Student: What is the target, and where does the nanobody sit on it? These are the sequences.

Target: MKLFSVFLFFIALQSCTVQRIGKKEKGSLYINTSIPAHSSLAISTEDASPFSIETKKSSTGRLKILNESEEIEMEKDKTFTLNVNQKGNIVFLNQSDQGTNIQLRVYNHTSKIIQKTNLIH

Starting nanobody: EVQLVESGGGLVQPGGSLTLSCAASGFKISLFTMAWYRQAPGKKRELVAGVDVLAITEYMDSVKGRFTISRDNAKNSVYLQMNSLRAEDTAVYYCAAESVVRLGLDYWGQGTLVTVSS

The two are predicted to dock like this:
């Protein structure tokens, strides 16, 4: 049995949950959003169930993707496809001084998609 | 084999300094938010300091300006510099790691004792 860890470790005492409007089409959720400078965006499911994500950035800003086993440097206009396991979280990191836009297609999900932006003050 | 191993605890006089170290093995801390917690006798465990994957730090109010957390991803280690120590800082200090990519996954060290006494 998995106990919910109340590891309320928040540097992140300032973290925010942000819900973005997405367009649903044929079982996919399409999201266009901006990741602010020095910020992260996390994508997960409400019940921690698996899902898939297709993503690309259309600008030259630097973004990294963190997933279960790797850090991926995003290339402009290259599509990345990620399959996210049970209790998985996909994190986009913007370590640069400029906001950077990304496009997301979330699919194979069976529960509501949660978007969370961590802004630390 | 996953481990977090704390070191650097000991006995120190009020106003003194200690550096705690936490060496991680079996995983890369670059995918984790790292933290120090402490637990004094008869009290609940409390968050002392944390450092996230963007290297942004936070501190509990009572240690701000006295304690500094840092991470070195290349050495897979986290540190807590403790200055101007007070009797109320006496506690067992624990290193903890919270995965940013695997929800609910956290690792804990065994703890290192810090005693501040004259």
């Amino acid at each position: 049995m998995k106990l919910f860890s109340v590891f309320l470790f928040f540097i992140a005492l300032q973290s925010c949950t942000v819900q973005r409007i997405g367009k649903k089409e044929k079982g996919s959720l399409y999201i266009n959003t901006s990741i602010p400078a020095h910020s992260s965006l996390a994508i997960s499911t409400e019940d921690a169930s698996p899902f898939s994500i297709e993503t690309k950035k259309s600008s030259t800003g630097r973004l990294k993707i963190l997933n279960e086993s790797e850090e991926i440097e995003m290339e402009k206009d290259k599509t990345f496809t990620l399959n996210v396991n049970q209790k998985g979280n996909i994190v986009f990191l913007n370590q640069s001084d400029q906001g950077t836009n990304i496009q997301l297609r979330v699919y194979n999900h069976t529960s509501k998609i949660i978007q969370k932006t961590n802004l630390i003050h | 084999e996953v481990q977090l191993v704390e070191s650097g605890g000991g006995l120190v006089q009020p106003g003194g300094s200690l550096t705690l170290s936490c060496a991680a093995s079996g995983f890369k801390i670059s995918l984790f938010t790292m933290a120090w917690y402490r637990q004094a006798p008869g009290k609940k465990r409390e968050l002392v300091a944390g450092v996230d994957v963007l290297a942004i730090t936070e501190y509990m109010d009572s240690v701000k300006g006295r304690f500094t957390i840092s991470r070195d991803n290349a050495k897979n280690s986290v540190y807590l510099q403790m200055n101007s120590l007070r009797a109320e800082d006496t506690a067992v200090y624990y290193c903890a790691a919270e995965s940013v990519v695997r929800l609910g996954l956290d690792y804990w060290g065994q703890g290192t004792l810090v005693t501040v006494s004259s």

Tutor: It is an auto-transporter adhesin head GIN domain-containing protein from Sphingobacterium, or possibly one domain of it. The site takes in strands and loops around target Leu66 to Glu70, Lys87 to Gln95 and the C-terminal tail. All structures and binding effects here are computed, and none is measured. Numbering runs sequentially along each chain, without an antibody scheme.

Student: What does mutating binder Thr33 to Tyr in CDR1 do?

Tutor: Predicted binding is greatly reduced against the reference, meaning the best design so far, here the starting one. Thr33 rests against target Phe9, and the mutant has no reliable pose. The ring may be too bulky.

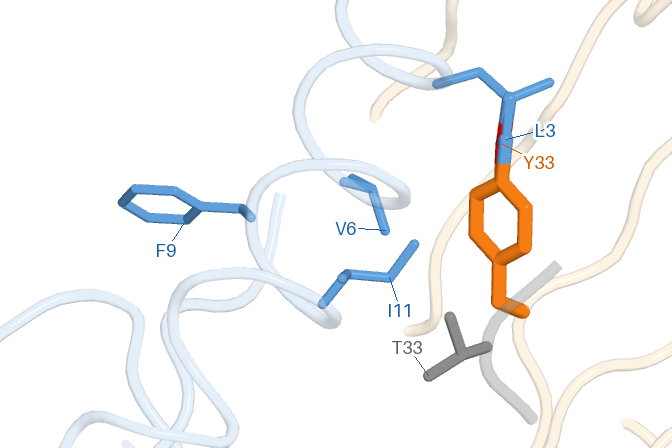
Thr33 to Tyr near target Val6, Phe9 and Ile11, with the old side chain gray, the new one orange and target residues blue. Only one of the repeated predictions is pictured each time, with dashes for its possible hydrogen bonds; the text goes by what most predictions agree on, which may be fewer bonds.

Student: And binder Asp52 to Tyr, in CDR2?

Tutor: It scores below the reference. Asp52 lies against target Ile120, where there may be little room for a ring, though the mutant's placement is too uncertain to tell.

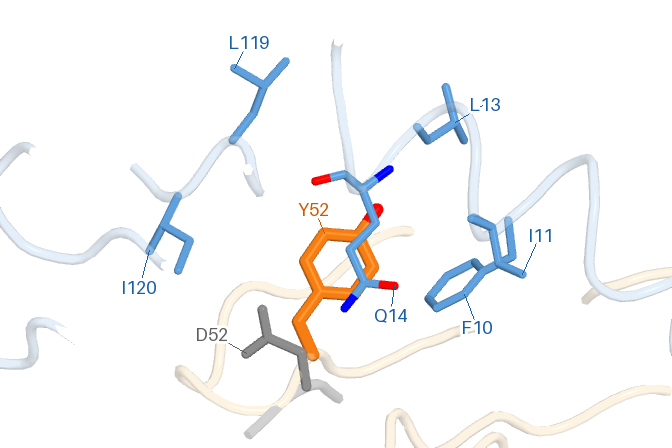
Asp52 to Tyr, with target residues including Leu119 and Ile120.

Student: What about binder Val100 to Thr, in CDR3?

Tutor: Predicted affinity is far lower. Val100 touches target Val91 while its backbone hydrogen-bonds to Asn89, and the mutant cannot be placed confidently. Threonine has nearly the same shape, so I infer that a hydroxyl suits this nonpolar spot poorly.

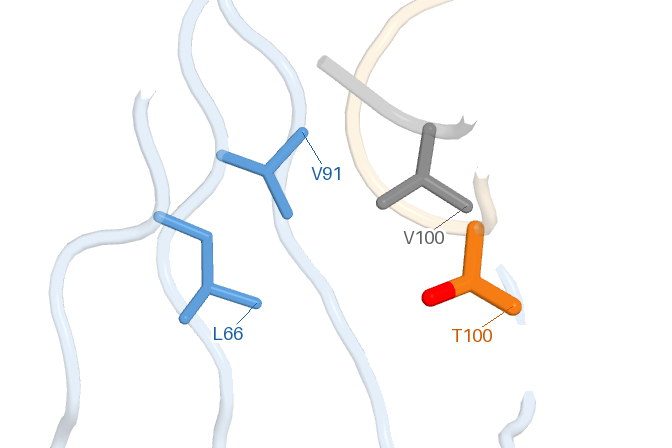
Val100 to Thr beside target Leu66 and Val91.

Student: Suppose binder Ala35 goes to Lys and Glu98 to Trp together?

Tutor: The pair is predicted to be very damaging. Neither original residue holds a steady target contact and no dependable pose emerges, so the contacts do not explain it.

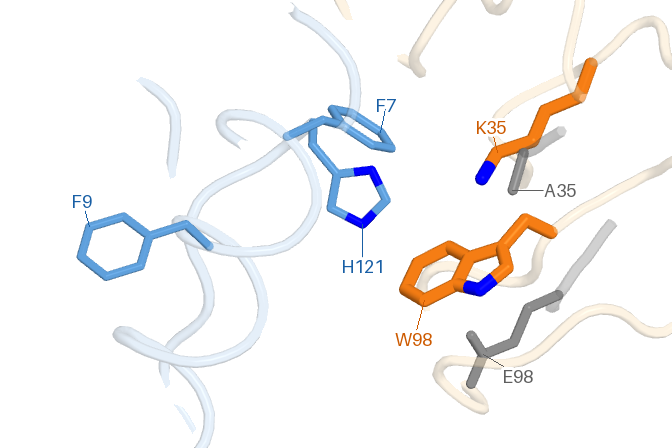
Ala35 to Lys and Glu98 to Trp, with target Phe7, Phe9 and His121.

Student: How does binder Arg102 to Gln fare, in CDR3?

Tutor: It is far inferior by the score. Arg102 forms a salt bridge with target Glu68, which neutral glutamine cannot replace. The mutant's pose is uncertain, but losing that charge pair is a likely cause.

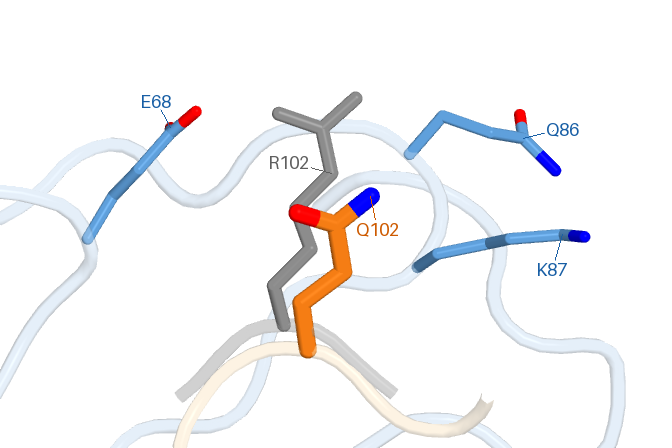
Arg102 to Gln laid onto the earlier pose, near target Glu68, Gln86 and Lys87.

Student: What happens with binder Ile29 to Leu, in CDR1?

Tutor: Predicted binding is improved, and this mutant becomes the reference. Neither side chain touches the target steadily, but neighbouring binder Lys28 gains a hydrogen bond to the backbone of target Ser69. The effect may be indirect, through the way the loop settles.

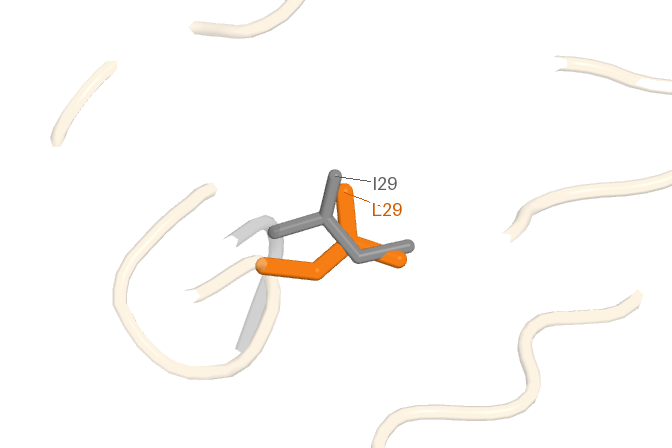
Ile29 to Leu, with no target residue near enough to draw.

Student: And binder Val101 to Ser, in CDR3?

Tutor: Predicted affinity is lower. Valine nestles against target Leu66, Asn67 and Glu68. Serine keeps the backbone pairing with target Asn89 and hydrogen-bonds to the Asn67 backbone, but of those three it touches only Asn67. The pose shifts, and binder Lys28 loses its bond. The new contacts apparently do not repay the lost packing.

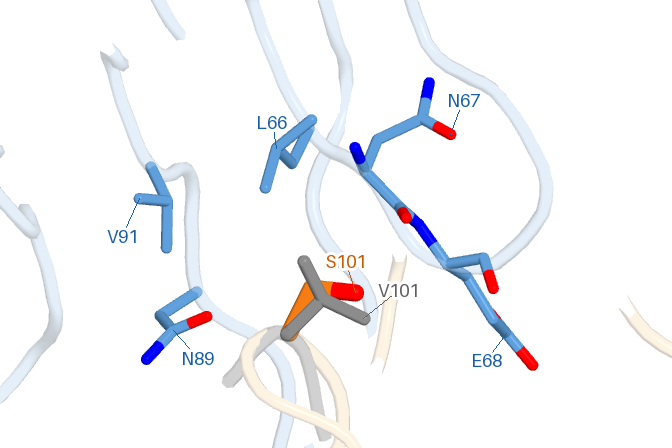
Val101 to Ser among target Leu66, Asn67, Glu68 and Asn89.

Student: What about binder Val53 to Ile with Leu103 to Pro?

Tutor: That mutant scores far below the reference. Position 53 touches target Leu93 either way. Leu103 lies against target Lys87 and Asn89 and pairs with the Lys87 backbone, whereas proline, which has no amide hydrogen, keeps only the Asn89 contact. Binder Val100 and Val101 also lose some packing. Proline is the likelier cause, though the mutations are not separated.

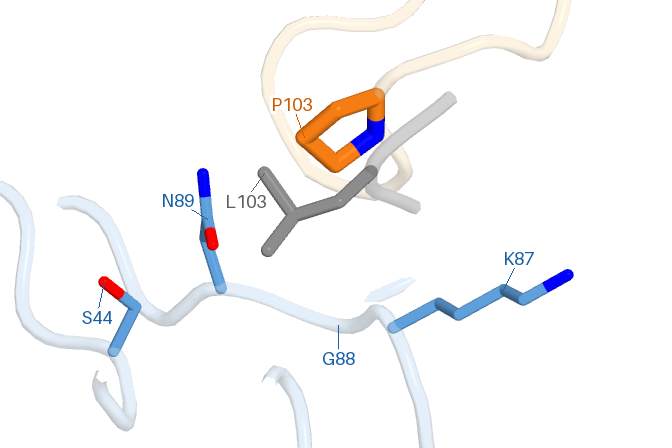
Leu103 to Pro near target Lys87, Gly88 and Asn89.

Student: What does binder Leu31 to Lys do, in CDR1?

Tutor: It is predicted to be advantageous, and joins Leu29 in the reference. Leucine leans on target Leu66 and Ser69, whereas lysine hydrogen-bonds to the backbone of Asn67, Glu68 and Glu70. That turn probably offers carbonyl oxygens suited to an ammonium group. The pose shifts, bringing binder Asp52 to target Ile120 and binder Glu58 to His121, while binder Lys28 and Ser30 lose their hydrogen bonds.

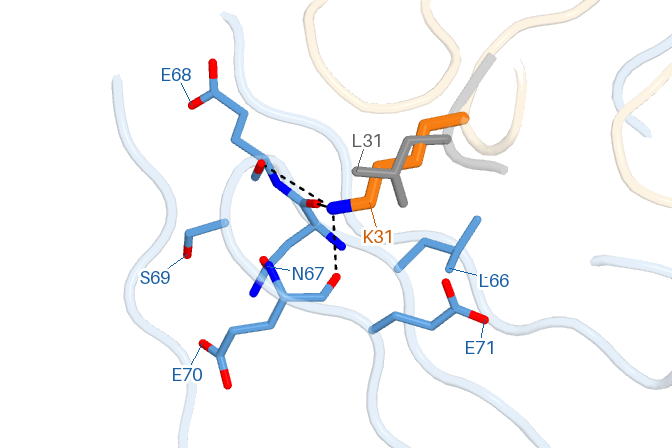
Leu31 to Lys beside the target stretch from Leu66 to Glu71.

Student: In this new pose, how does binder Thr33 to Tyr do?

Tutor: Predicted affinity is again far lower. Thr33 now just grazes target Leu119 and Ile120, yet tyrosine still yields no trustworthy pose. A light contact need not mean room for a ring.

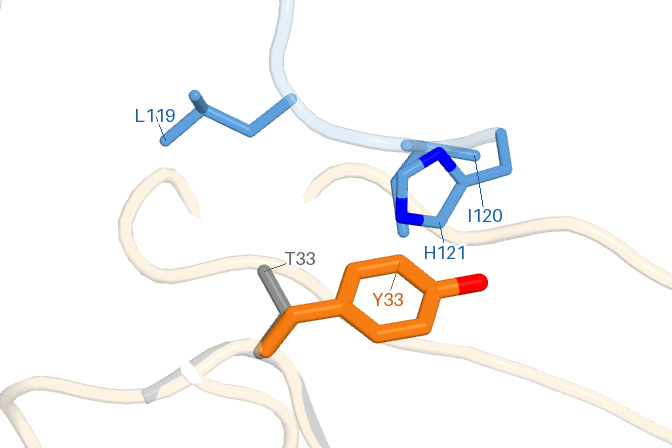
Thr33 to Tyr laid onto the earlier pose, with target Leu119, Ile120 and His121.

Student: And binder Phe32 to His with Leu103 to Gly?

Tutor: Predicted binding is sharply reduced. Phe32 has no steady target contact, while Leu103 rests on target Lys87 and Asn89. Glycine may loosen CDR3, and histidine may disturb CDR1, but with both changed and no reliable pose, neither can be singled out.

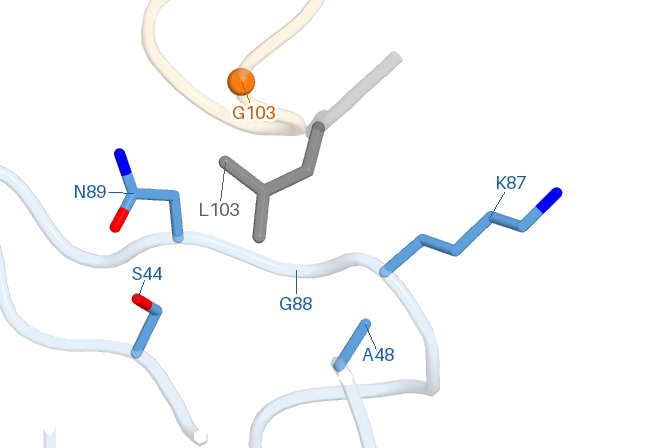
Leu103 to Gly laid onto the earlier pose, near target Lys87, Gly88 and Asn89.

Student: What does binder Asp52 to Tyr do on this reference?

Tutor: It scores far below it. Aspartate sits against target Ile120, and the mutant again cannot be placed with confidence. Tyrosine seems too large in both settings.

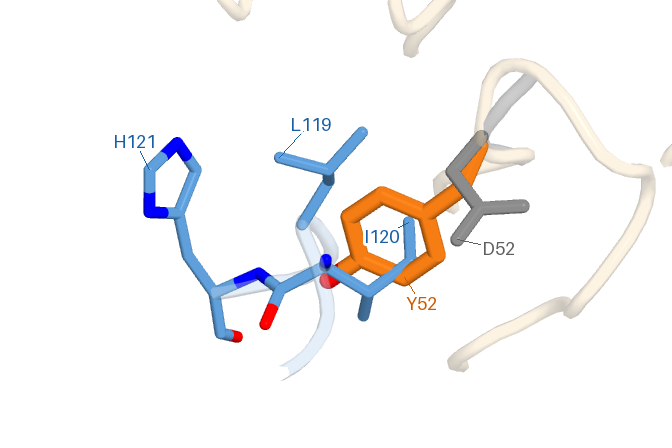
Asp52 to Tyr laid onto the earlier pose, beside target Leu119, Ile120 and His121.

Student: How about binder Glu98 to Lys with Leu103 to Ile, both in CDR3?

Tutor: This mutant is superior by the score, so both mutations enter the reference. Glu98 has no steady contact, but Lys98 hydrogen-bonds to the backbone of target His121, despite the like charge of target Lys116 nearby. His121 ends the modelled chain, so its carboxylate may favor lysine. Ile103 keeps the backbone pairing and packing with target Lys87 but leaves Asn89.

Elsewhere, binder Thr33 gains packing and a hydrogen bond with target Leu119, binder Glu58 trades contacts at His121 for a bond to Asn118, and binder Asp52 leaves Ile120. Neither mutation can take the credit alone.

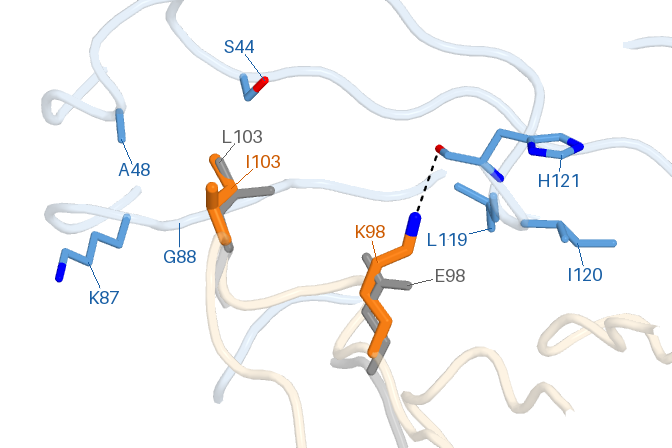
Glu98 to Lys and Leu103 to Ile, with target residues including Lys87, Leu119 and His121.

Student: What follows from binder Val51 to Gly, in CDR2?

Tutor: Predicted binding is reduced. Both residues only brush target Ile120, and binder Glu58 even gains contact with target His121, so the contacts give no explanation. Valine may support the loop's shape.

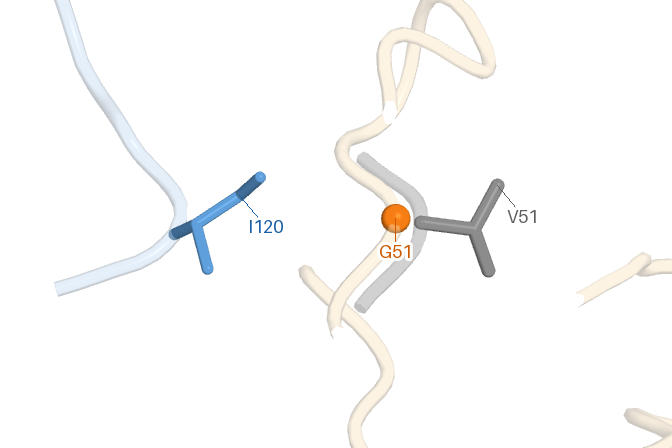
Val51 to Gly near target Ile120.

Student: And binder Thr33 to Val?

Tutor: It is predicted to be tolerated, scoring about the same, and the reference keeps threonine. Valine loses the hydrogen bond to the backbone of target Leu119 but still fits against Leu119 and Ile120. Taken with tyrosine, this suggests that size matters more here than the hydroxyl.

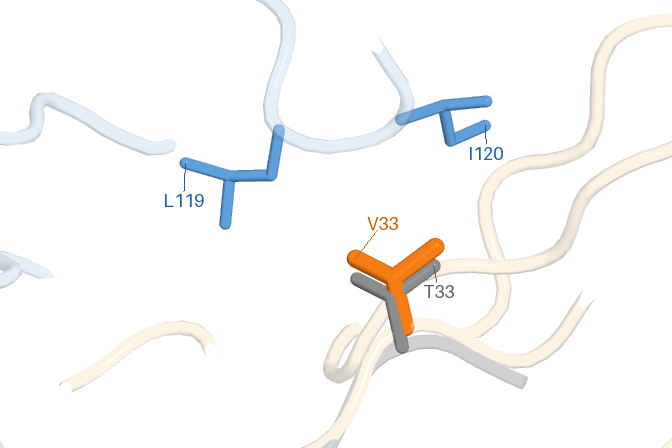
Thr33 to Val beside target Leu119 and Ile120.

Student: What if binder Lys31 goes back to Leu?

Tutor: Predicted affinity is much lower. The bonds to the backbone of target Asn67, Glu68 and Glu70 give way to packing against Leu66, Ser69 and Glu71. The pose shifts, and although binder Ser30 and Val53 regain contacts, binder Thr33 loses its hold on the target's tail. Lysine thus appears to help position the whole nanobody.

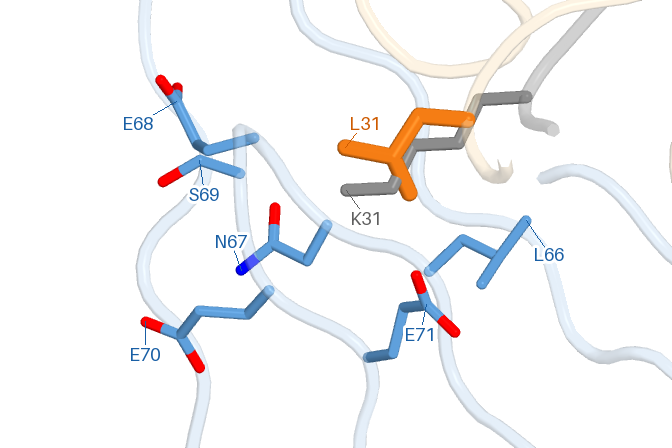
Lys31 to Leu along target residues Leu66 through Glu71.

Student: How does binder Val100 to His fare?

Tutor: It is predicted to be severely damaging. Histidine keeps the backbone bond to target Asn89 and the contact with Leu119 but loses Val91, and binder Lys31 loses its bonds to the turn. As with threonine, a more polar residue seems ill suited here, and this one adds bulk.

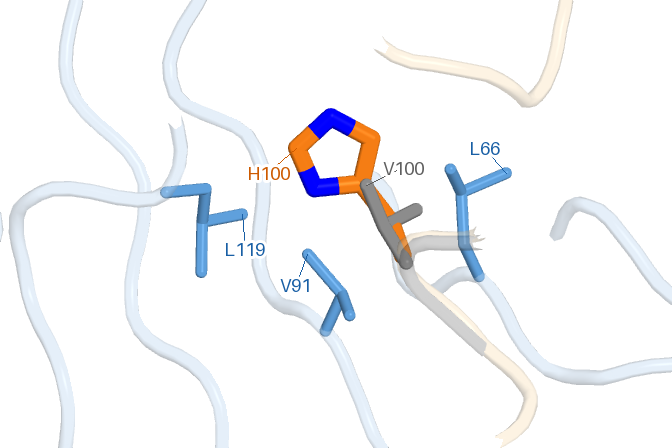
Val100 to His among target Leu66, Val91 and Leu119.

Student: And binder Gly50 to Ala with Ile103 to Asp?

Tutor: The pair is inferior by the score. Position 50 hardly reaches target Ile120 either way. Asp103 keeps the contacts with target Lys87 and adds a hydrogen bond to Asn89, while binder Thr33 loses its packing against Leu119. Stripping water from aspartate may be costly, or the added methyl may nudge Thr33; this mutant cannot distinguish them.

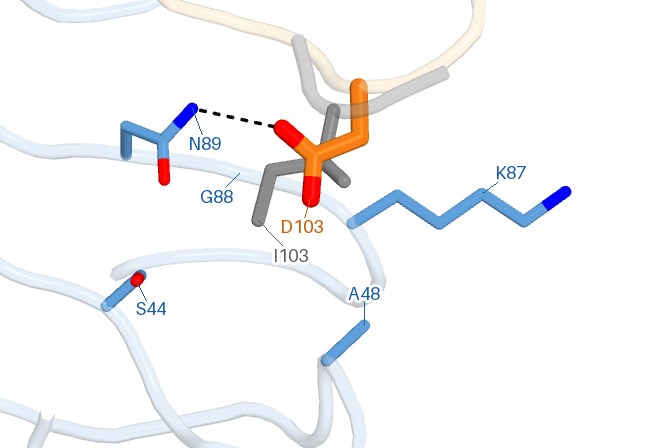
Ile103 to Asp near target Lys87, Gly88 and Asn89.

Student: Which design is best overall?

Tutor: The one carrying Ile29 to Leu, Leu31 to Lys, Glu98 to Lys and Leu103 to Ile. It scores far above the start, and its interface is predicted with confidence.

Final nanobody: EVQLVESGGGLVQPGGSLTLSCAASGFKLSKFTMAWYRQAPGKKRELVAGVDVLAITEYMDSVKGRFTISRDNAKNSVYLQMNSLRAEDTAVYYCAAKSVVRIGLDYWGQGTLVTVSS

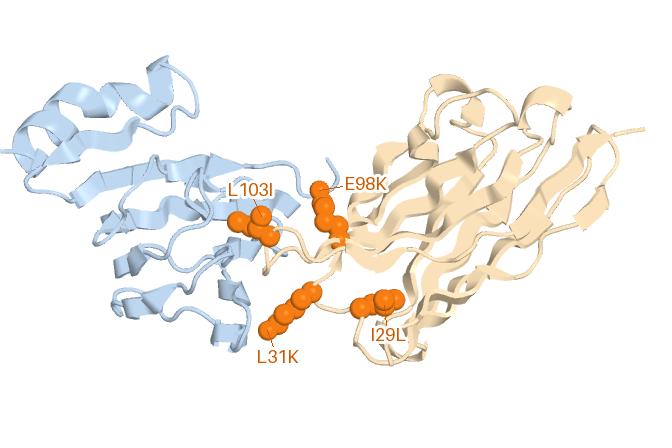
The whole final complex, with the target pale blue, the binder pale orange and side chains that differ from the start as orange spheres.

Student: So what does this target want from a binder?

Tutor: The predictions favor lysine at binder position 31, bonding to the target backbone at Asn67, Glu68 and Glu70. In CDR3 they favor compact, nonpolar valines at 100 and 101 against target Val91 and Leu66, arginine at 102 for target Glu68, and backbone pairing with target Asn89 and Lys87, with leucine or isoleucine at 103.

At the target's tail, they favor a small branched residue at binder 33, and binder Lys98, though that is seen only together with Ile103. Binder Glu58 also holds the tail, while binder Val53 and Leu54 cover target Leu93. Away from the interface, they prefer leucine at binder 29 and valine at 51.

They argue against tyrosine at binder 33 or 52, polar replacements at 100 or 101, losing the charge at 102, and, on the weaker evidence of paired mutations, proline, glycine or aspartate at 103.